Scientist: The target is D-aminoacyl-tRNA deacylase from Legionella pneumophila.

Target sequence: MLTVLQRVKEARVDIDGQTVGKINHGLLILCGFEPKDSLENIKRMLDKCINYRIFEDPSGKMNLSLKDVNGGLLLVPQFTLMADTQKGLRPSFSNAASPELGRELFDNLLTLAQKCHQNTQSGCFGANMQVYLCNDGPVTFLLQF

Starting minibinder sequence: RRLMRVIQRYRRRPGDTPATILAAWLALIDALFGRSGSEELRRSRRRARELAREGHDEVTIDV

The two are predicted to dock like this:
Amino acid sequence: MLTVLQRVKEARVDIDGQTVGKINHGLLILCGFEPKDSLENIKRMLDKCINYRIFEDPSGKMNLSLKDVNGGLLLVPQFTLMADTQKGLRPSFSNAASPELGRELFDNLLTLAQKCHQNTQSGCFGANMQVYLCNDGPVTFLLQF
Amino acid sequence: RRLMRVIQRYRRRPGDTPATILAAWLALIDALFGRSGSEELRRSRRRARELAREGHDEVTIDV
Repeated sequence: MLTVLQRVKEARVDIDGQTVGKINHGLLILCGFEPKDSLENIKRMLDKCINYRIFEDPSGKMNLSLKDVNGGLLLVPQFTLMADTQKGLRPSFSNAASPELGRELFDNLLTLAQKCHQNTQSGCFGANMQVYLCNDGPVTFLLQF
Repeated sequence: RRLMRVIQRYRRRPGDTPATILAAWLALIDALFGRSGSEELRRSRRRARELAREGHDEVTIDV
């Protein structure tokens, strides 16, 4: 499982000009799934992301987590994160989970996130999404699970 | 499959420079495309540098 995690001042997902998920200060997470992924590494990903100390405390040090600041969590499924863009005119997606597995894994991720974090929002798997964000920092990480 | 457009908007702070804004955009582009060194990575980085030099506060990335 591969994640692009960004600390944001705000973010939203629009589909056909309509906002389907929106947060203020918090984390935007783009999620790419692999065939080997399961509920186990999804749990590890959530625990890491929600407890990752990347928010500033009153003295300006990154000592606070998403939970500490009670920020928003915006989860976005992103199939193309698993792209292998070799020296060709076409990207390869051989490392990506099937659409069926990816949808199931994303639904499981969203269910778990909603149980452990109050302000959880999401995109829609398989939709043509427009993702808007204002990066806070910048703070951007590529994490593998 | 181009199922997502990422529009990163960087809100200027006192002391922000074109270099600071560009660093934010390149970090995102590298995270999205950096595993392969593709032509799309190179084009996206070049476009980000142009926009930052021209004083833009926003970049669009099609994924």

All structures here are computed rather than measured, so every effect on binding is a prediction.

If the binder adopts I7W, S36L and S38D, are they worth keeping?

Colleague: No, predicted binding declines, and the start remains the incumbent. Binder I7 makes backbone hydrogen bonds with target V131 and L133 and rests against Y132, while both serines touch target T85. The candidate has no reliable placement, so I can't separate the tryptophan's bulk from the loop changes.

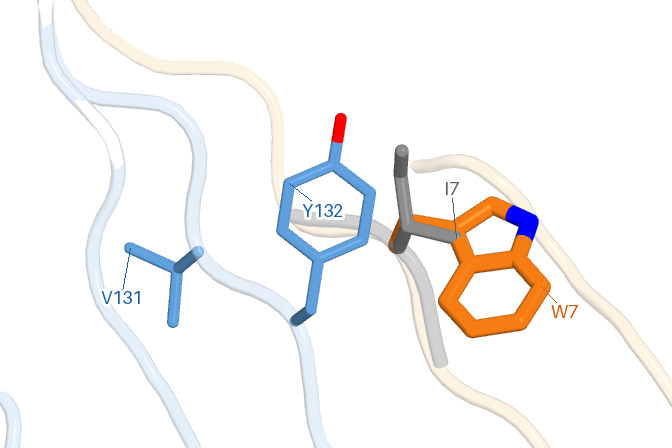
I7W beside target V131 and Y132, with the old side chain gray, the new one orange and target residues blue. Throughout, dashed lines are the polar contacts of just the one model drawn; the text follows the consensus of the predictions, so the two can differ.

Scientist: Is binding preserved with M4L and V6R?

Colleague: No, it's predicted to fall sharply. Binder M4 nestles against target L30, Q78 and V131, and binder V6 grazes target V131 and L133. A charge may be unwelcome on that largely hydrophobic surface, but there is no dependable bound structure to show what either replacement does.

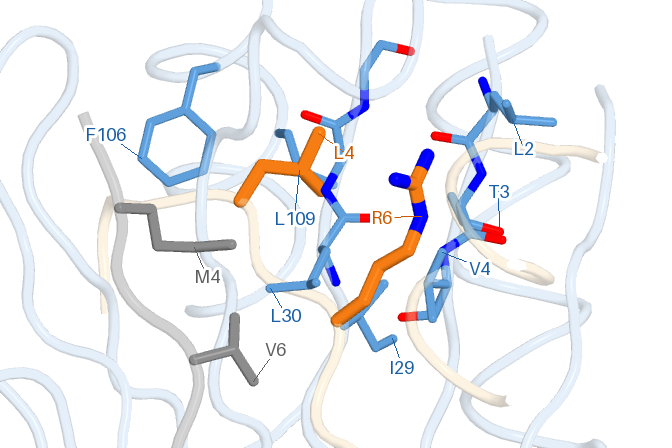
M4L and V6R overlaid on the earlier pose, with target residues including L2, V4 and L30.

Scientist: Does R5L with S36D weaken or strengthen the association?

Colleague: It weakens it greatly in the predictions. Binder R5 pairs its backbone with target M129 and V131, and binder S36 hydrogen-bonds to target T85. The candidate's position is too uncertain to tell what becomes of either contact.

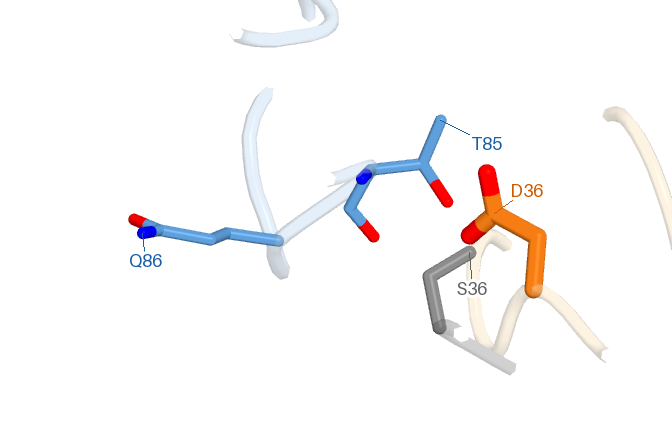
S36D overlaid on the earlier pose, near target T85 and Q86.

Scientist: Would R2P be worth keeping?

Colleague: Yes, predicted binding improves, and this becomes the incumbent. Arginine and proline both only brush target N128, though elsewhere the backbone of binder G37 gains a hydrogen bond to target T85. The local contacts don't explain the gain. Proline may stiffen the loop leading into the binder's first strand.

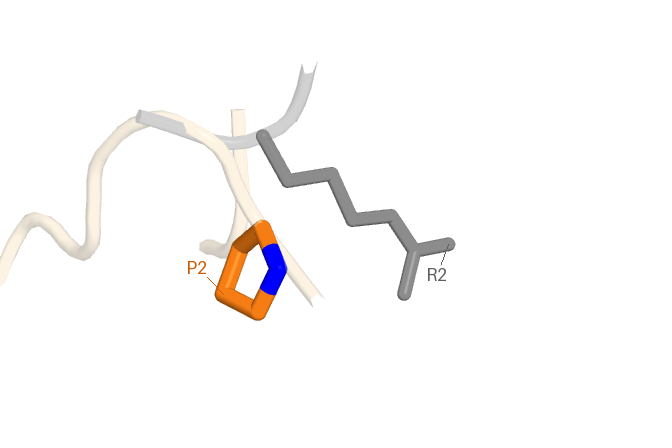
R2P, with no target residue close enough to draw.

Scientist: Does binding hold up with M4L and I7V?

Colleague: No, it's expected to weaken. Binder L4 touches the same target residues as methionine, L30, Q78, M129 and V131, and binder V7 retains isoleucine's contacts. Binder L3 gains a backbone bond to target M129, while binder G37 loses its bond to target T85. That exchange offers no clear explanation.

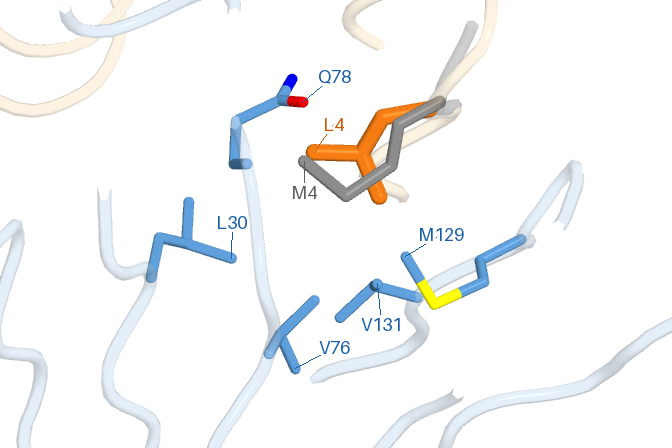
M4L among target L30, V76, Q78, M129 and V131.

Scientist: Do I7V and G34P loosen or tighten the association?

Colleague: They tighten it greatly in the predictions, and both join R2P in the incumbent. Binder V7 still pairs with target V131 and L133 and leans on Y132. Binder G34 has no stable contact, whereas proline meets target L2, L81 and L142. Binder L28 also gains target L133 and T140, although binder R35 and S36 each lose a contact. Covering that hydrophobic patch with a rigid ring plausibly helps, but G34P isn't tested alone.

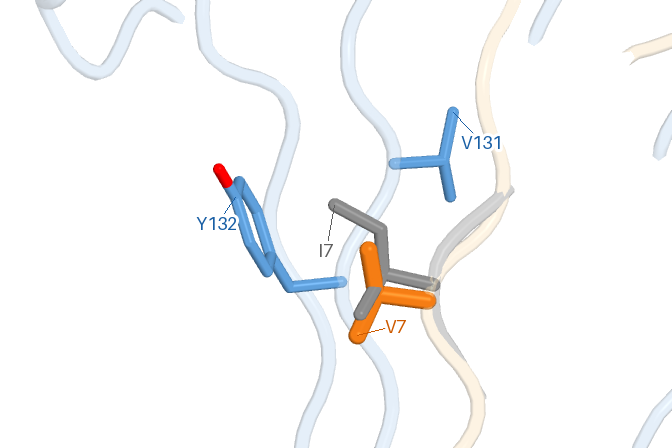
I7V beside target V131 and Y132.

Scientist: Are R1Y, R5E and R35V worth adopting?

Colleague: No, modelled binding drops steeply, and the binder sits differently. Its position 1 trades target F79 and F93 for a backbone hydrogen bond to R44. Its position 5 abandons strand pairing with target M129 and V131 for a salt bridge to K48 and contacts with Y52 and L143. Binder V35 loses arginine's faint contacts. The new interactions apparently can't replace the original arrangement.

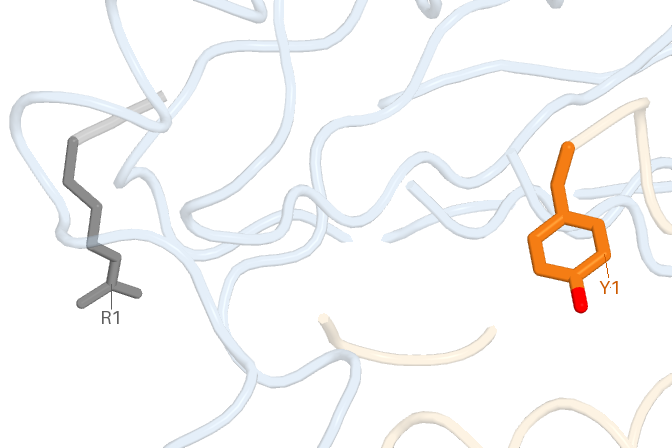
R1Y with the old binder overlaid on the new pose and no target residue close enough to draw.

Scientist: Is binding preserved with L3S and A24M?

Colleague: No, it's predicted to be much reduced. Binder S3 keeps the backbone pairing with target M129 and adds a bond to N128, and binder M24 touches target P138 as alanine does. Farther along, binder R11 loses its salt bridge to target E10 and its contact with C134. Extra bulk on the helix might disturb that region, but either mutation could be responsible.

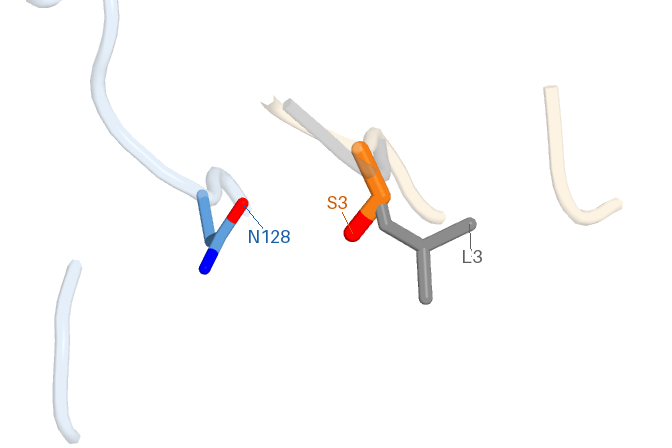
L3S beside target N128.

Scientist: Does V6L with R9I weaken or strengthen the association?

Colleague: It weakens it considerably, as computed. Binder L6 meets target V131 more fully than valine does, but binder position 9 keeps only its backbone bond to target L133, losing N135. Binder L28 and L32 lose packing too. I suspect the shorter pairing and looser helix outweigh the added contact.

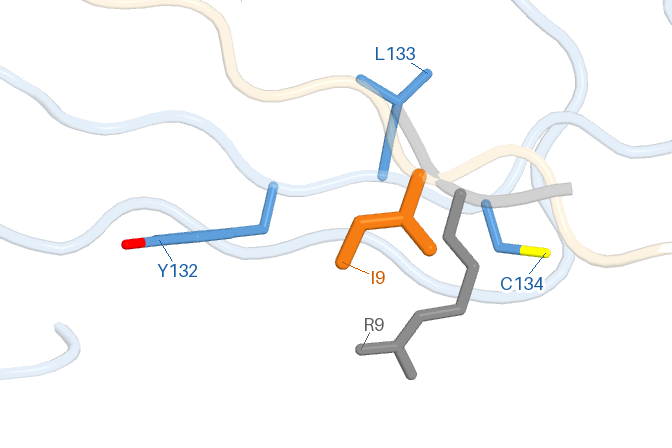
R9I alongside target Y132, L133 and C134.

Scientist: Would R1E be worth keeping for binding?

Colleague: Not especially; predicted binding barely changes, so the incumbent stays. Binder R1 lies against target F79 and F93, while glutamate finds no lasting partner, and binder Y10 loses target N135. Those contacts seem to contribute little here.

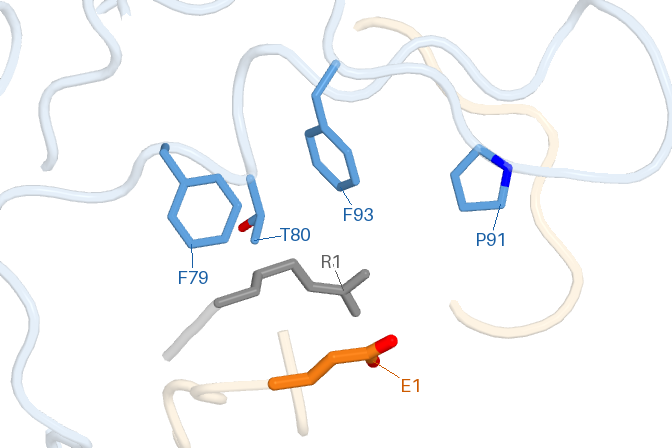
R1E near target F79, T80, P91 and F93.

Scientist: Is binding maintained with R1N, R5K and R11L?

Colleague: No, the prediction is far weaker binding. Binder N1 loses the aromatic contacts, a loss tolerated in R1E, and binder K5 keeps the backbone pairing. Binder L11 gives up arginine's salt bridge to target E10 and only skims K9 and C134. That makes position 11 a reasonable suspect, though it isn't isolated.

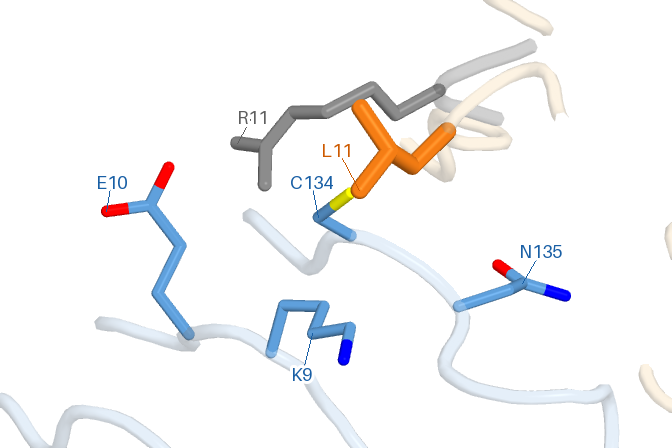
R11L near target K9, E10, C134 and N135.

Scientist: Which way does M4N move the association?

Colleague: Toward much weaker predicted binding. Binder M4 fits against target L30, Q78, M129 and V131. Asparagine hydrogen-bonds to target Q78 and the backbones of P77 and M129, but no longer reaches L30 or V131. Binder L28 and L32 each shed a contact as well. The new bonds probably can't repay the lost hydrophobic packing and the cost of stripping water from an amide.

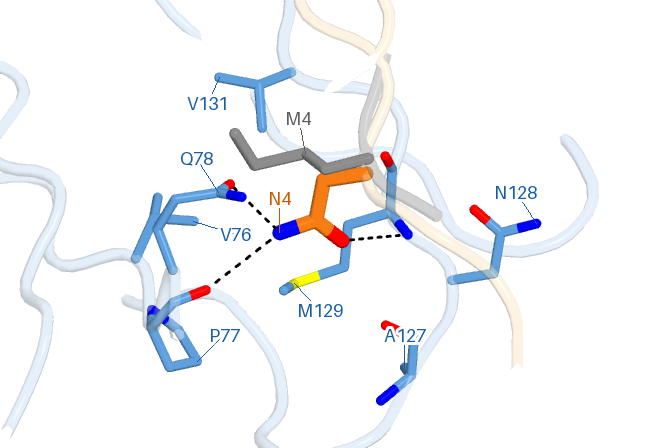
M4N among target residues including P77, Q78, M129 and V131.

Scientist: If V6F and Y10Q go in, should they stay?

Colleague: No, computed binding declines. Binder F6 presses on target L30 and V131, where valine makes little contact, while binder Q10 has less hold on target N135 than tyrosine. Despite some gains elsewhere, binder M4 and L32 both lose target L30, so the ring may displace existing packing.

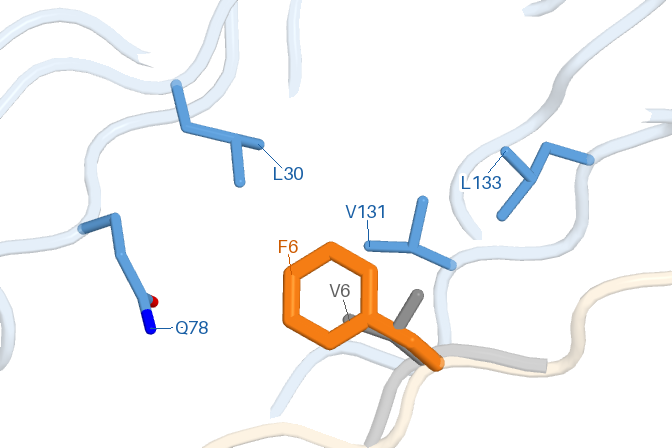
V6F among target L30, Q78, V131 and L133.

Scientist: Does the L28Q and S38Q candidate preserve binding?

Colleague: No, a large loss is predicted. Binder L28 sits against target Q6, L133 and T140, whereas glutamine only grazes the first two. Binder Q38 loses serine's contact with target T85. A polar side chain likely suits this helix face poorly, though the loop change may share the blame.

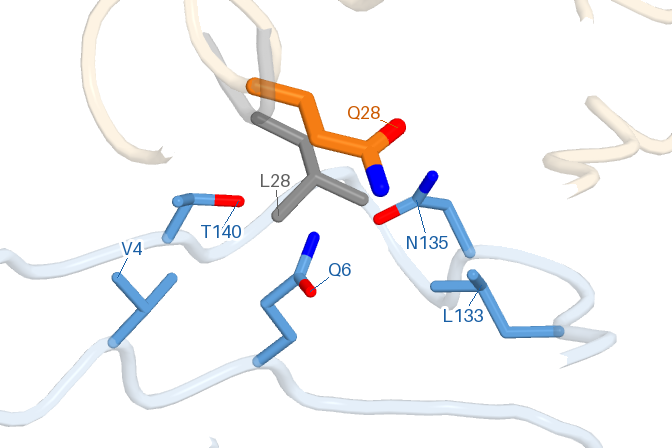
L28Q near target V4, Q6, L133, N135 and T140.

Scientist: Do R11Y, I21V and V63A weaken or strengthen the association?

Colleague: They strengthen it in the predictions, and all three enter the incumbent. Binder Y11 keeps target C134, adds packing against K9 and pairs its backbone with N135. The salt bridge to target E10 passes from binder R11 to R9, and binder R13 gains one with target D136, though it also nears the positive R7. Binder position 21 stays clear of the target, and position 63 still only brushes target Q78 and T80. Longer backbone pairing and the salt bridges may explain the gain, but the credit belongs to the set.

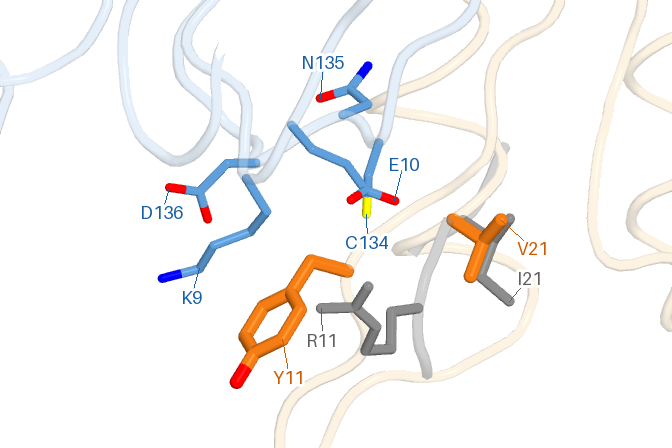
R11Y and I21V, with target K9, E10, C134, N135 and D136.

Scientist: Would R13N be worth adopting?

Colleague: No, expected binding falls markedly. Binder R13 forms a salt bridge with target D136 and a hydrogen bond to the backbone of G137. Asparagine escapes the like charge of target R7 but holds on to nothing. Binder Q8, R9 and Y11 also lose polar contacts, suggesting that the long, positive side chain anchors this whole end.

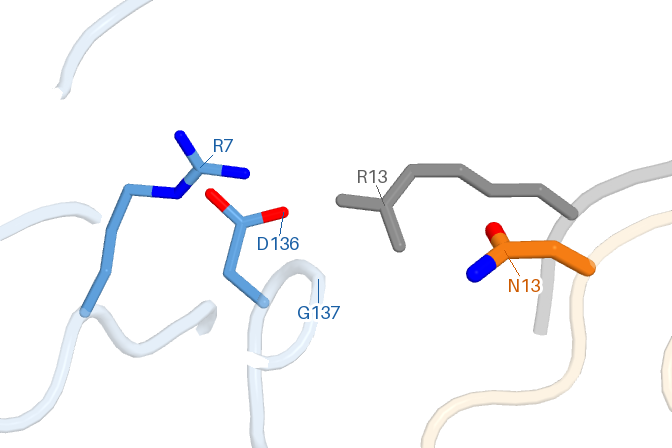
R13N near target R7, D136 and G137.

Scientist: Is binding preserved with A24L?

Colleague: No, it's modelled as far weaker. The backbone of binder A24 hydrogen-bonds to target N135, while leucine instead packs against N135, P138 and T140. Meanwhile binder Q8 loses its bond to target N135, and binder R9 its salt bridge to target E10. The larger side chain may wedge these partners apart, which also fits the candidate containing A24M.

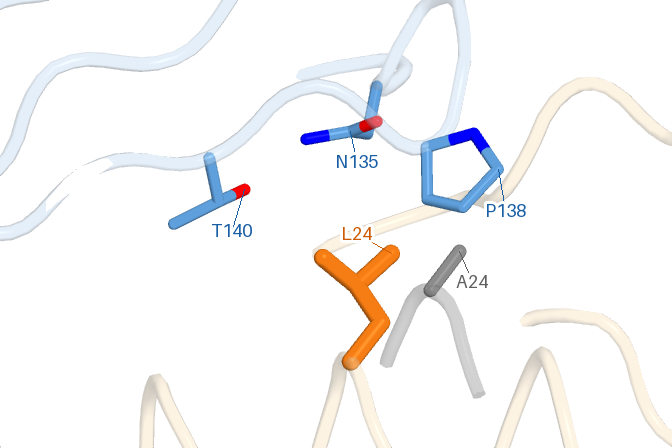
A24L beside target N135, P138 and T140.

Scientist: Do L3T, Y11Q and P34K weaken or strengthen the association?

Colleague: Neither, by the predictions, so the incumbent stands. Binder T3 keeps its pairing with target M129 and trades packing on F79 for hydrogen bonds to N128. Binder Q11 loses the backbone bond to target N135 and merely skims K9 and C134, while binder K34 retains only target L142. Binder R13 loses its salt bridge, but binder P2 gains target F79 and G126. Gains near the binder's N-terminus may offset the losses.

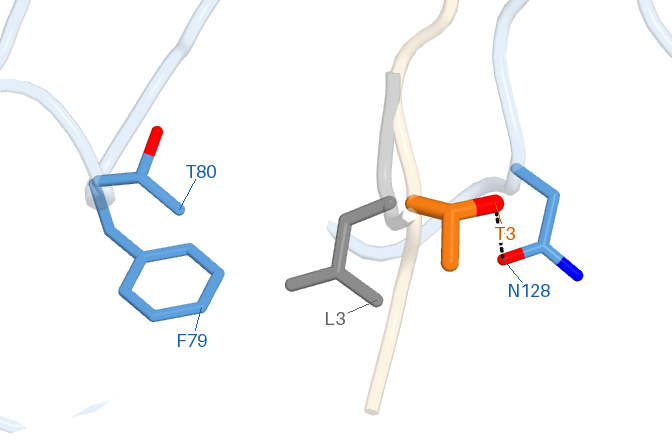
L3T near target F79, T80 and N128.

Scientist: Would M4L with R5Y be worth keeping?

Colleague: No, predicted binding declines severely. In the incumbent, binder M4 contacts target L30, Q78 and V131, and binder R5 pairs with target M129 and V131. The candidate has no trustworthy pose to compare. Every candidate containing M4L fares worse, but it always has a companion mutation.

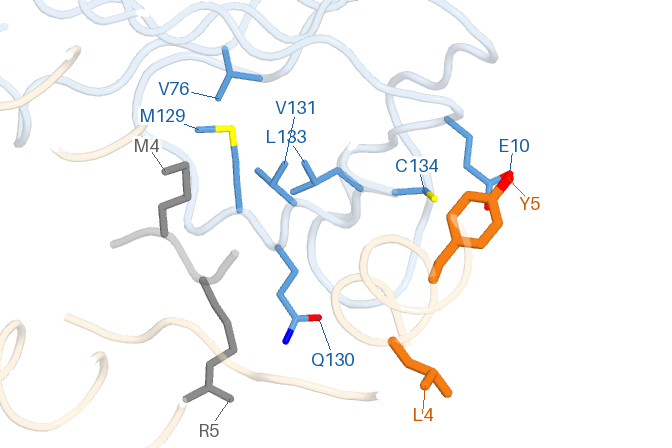
M4L and R5Y overlaid on the earlier pose, with target residues including V76, M129, Q130 and V131.

Scientist: Which design comes out best overall?

Colleague: The one carrying R2P, I7V, R11Y, I21V, G34P and V63A. It is predicted to bind far better than the start, and its interface is modelled with confidence.

Final sequence: RPLMRVVQRYYRRPGDTPATVLAAWLALIDALFPRSGSEELRRSRRRARELAREGHDEVTIDA

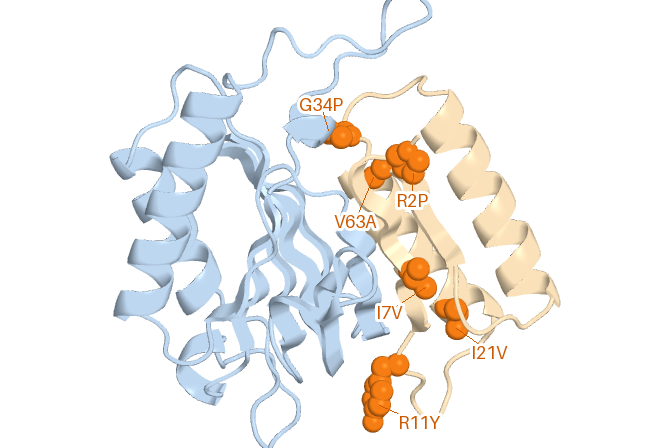
The final complex, with the target pale blue, the binder pale orange and side chains that differ from the start as orange spheres.

Scientist: What does this target want from a binder?

Colleague: The predictions favor a binder strand whose backbone, from position 3 through the adjoining loop position 11, pairs with target M129, V131, L133 and N135. Along it, they favor a long hydrophobic methionine at 4, against target L30, Q78 and V131, and just beyond it an arginine at 13, reaching target D136 and G137. On the binder's helix, they favor a small alanine at 24. Single mutations support each of these three side chains.

The other preferences come mostly from combined mutations and are less certain. They are binder valine or isoleucine at 7 against target Y132, arginine at 9 near target E10, tyrosine at 11 over target K9 and C134, leucine at 28 against target L133 and T140, and serine at 38 by target T85. Binder proline at 34 covers target L2, L81 and L142, although it and Y11 can be replaced in one combination at little predicted cost. Proline at 2 helps on its own, and position 1 tolerates a charge reversal.

The predictions argue against a short polar residue at binder position 4 or 13, added bulk at 24 and, more tentatively, larger residues at 6 or a polar one at 28. An added contact tends not to help when it comes at the expense of the strand pairing or the packing around it.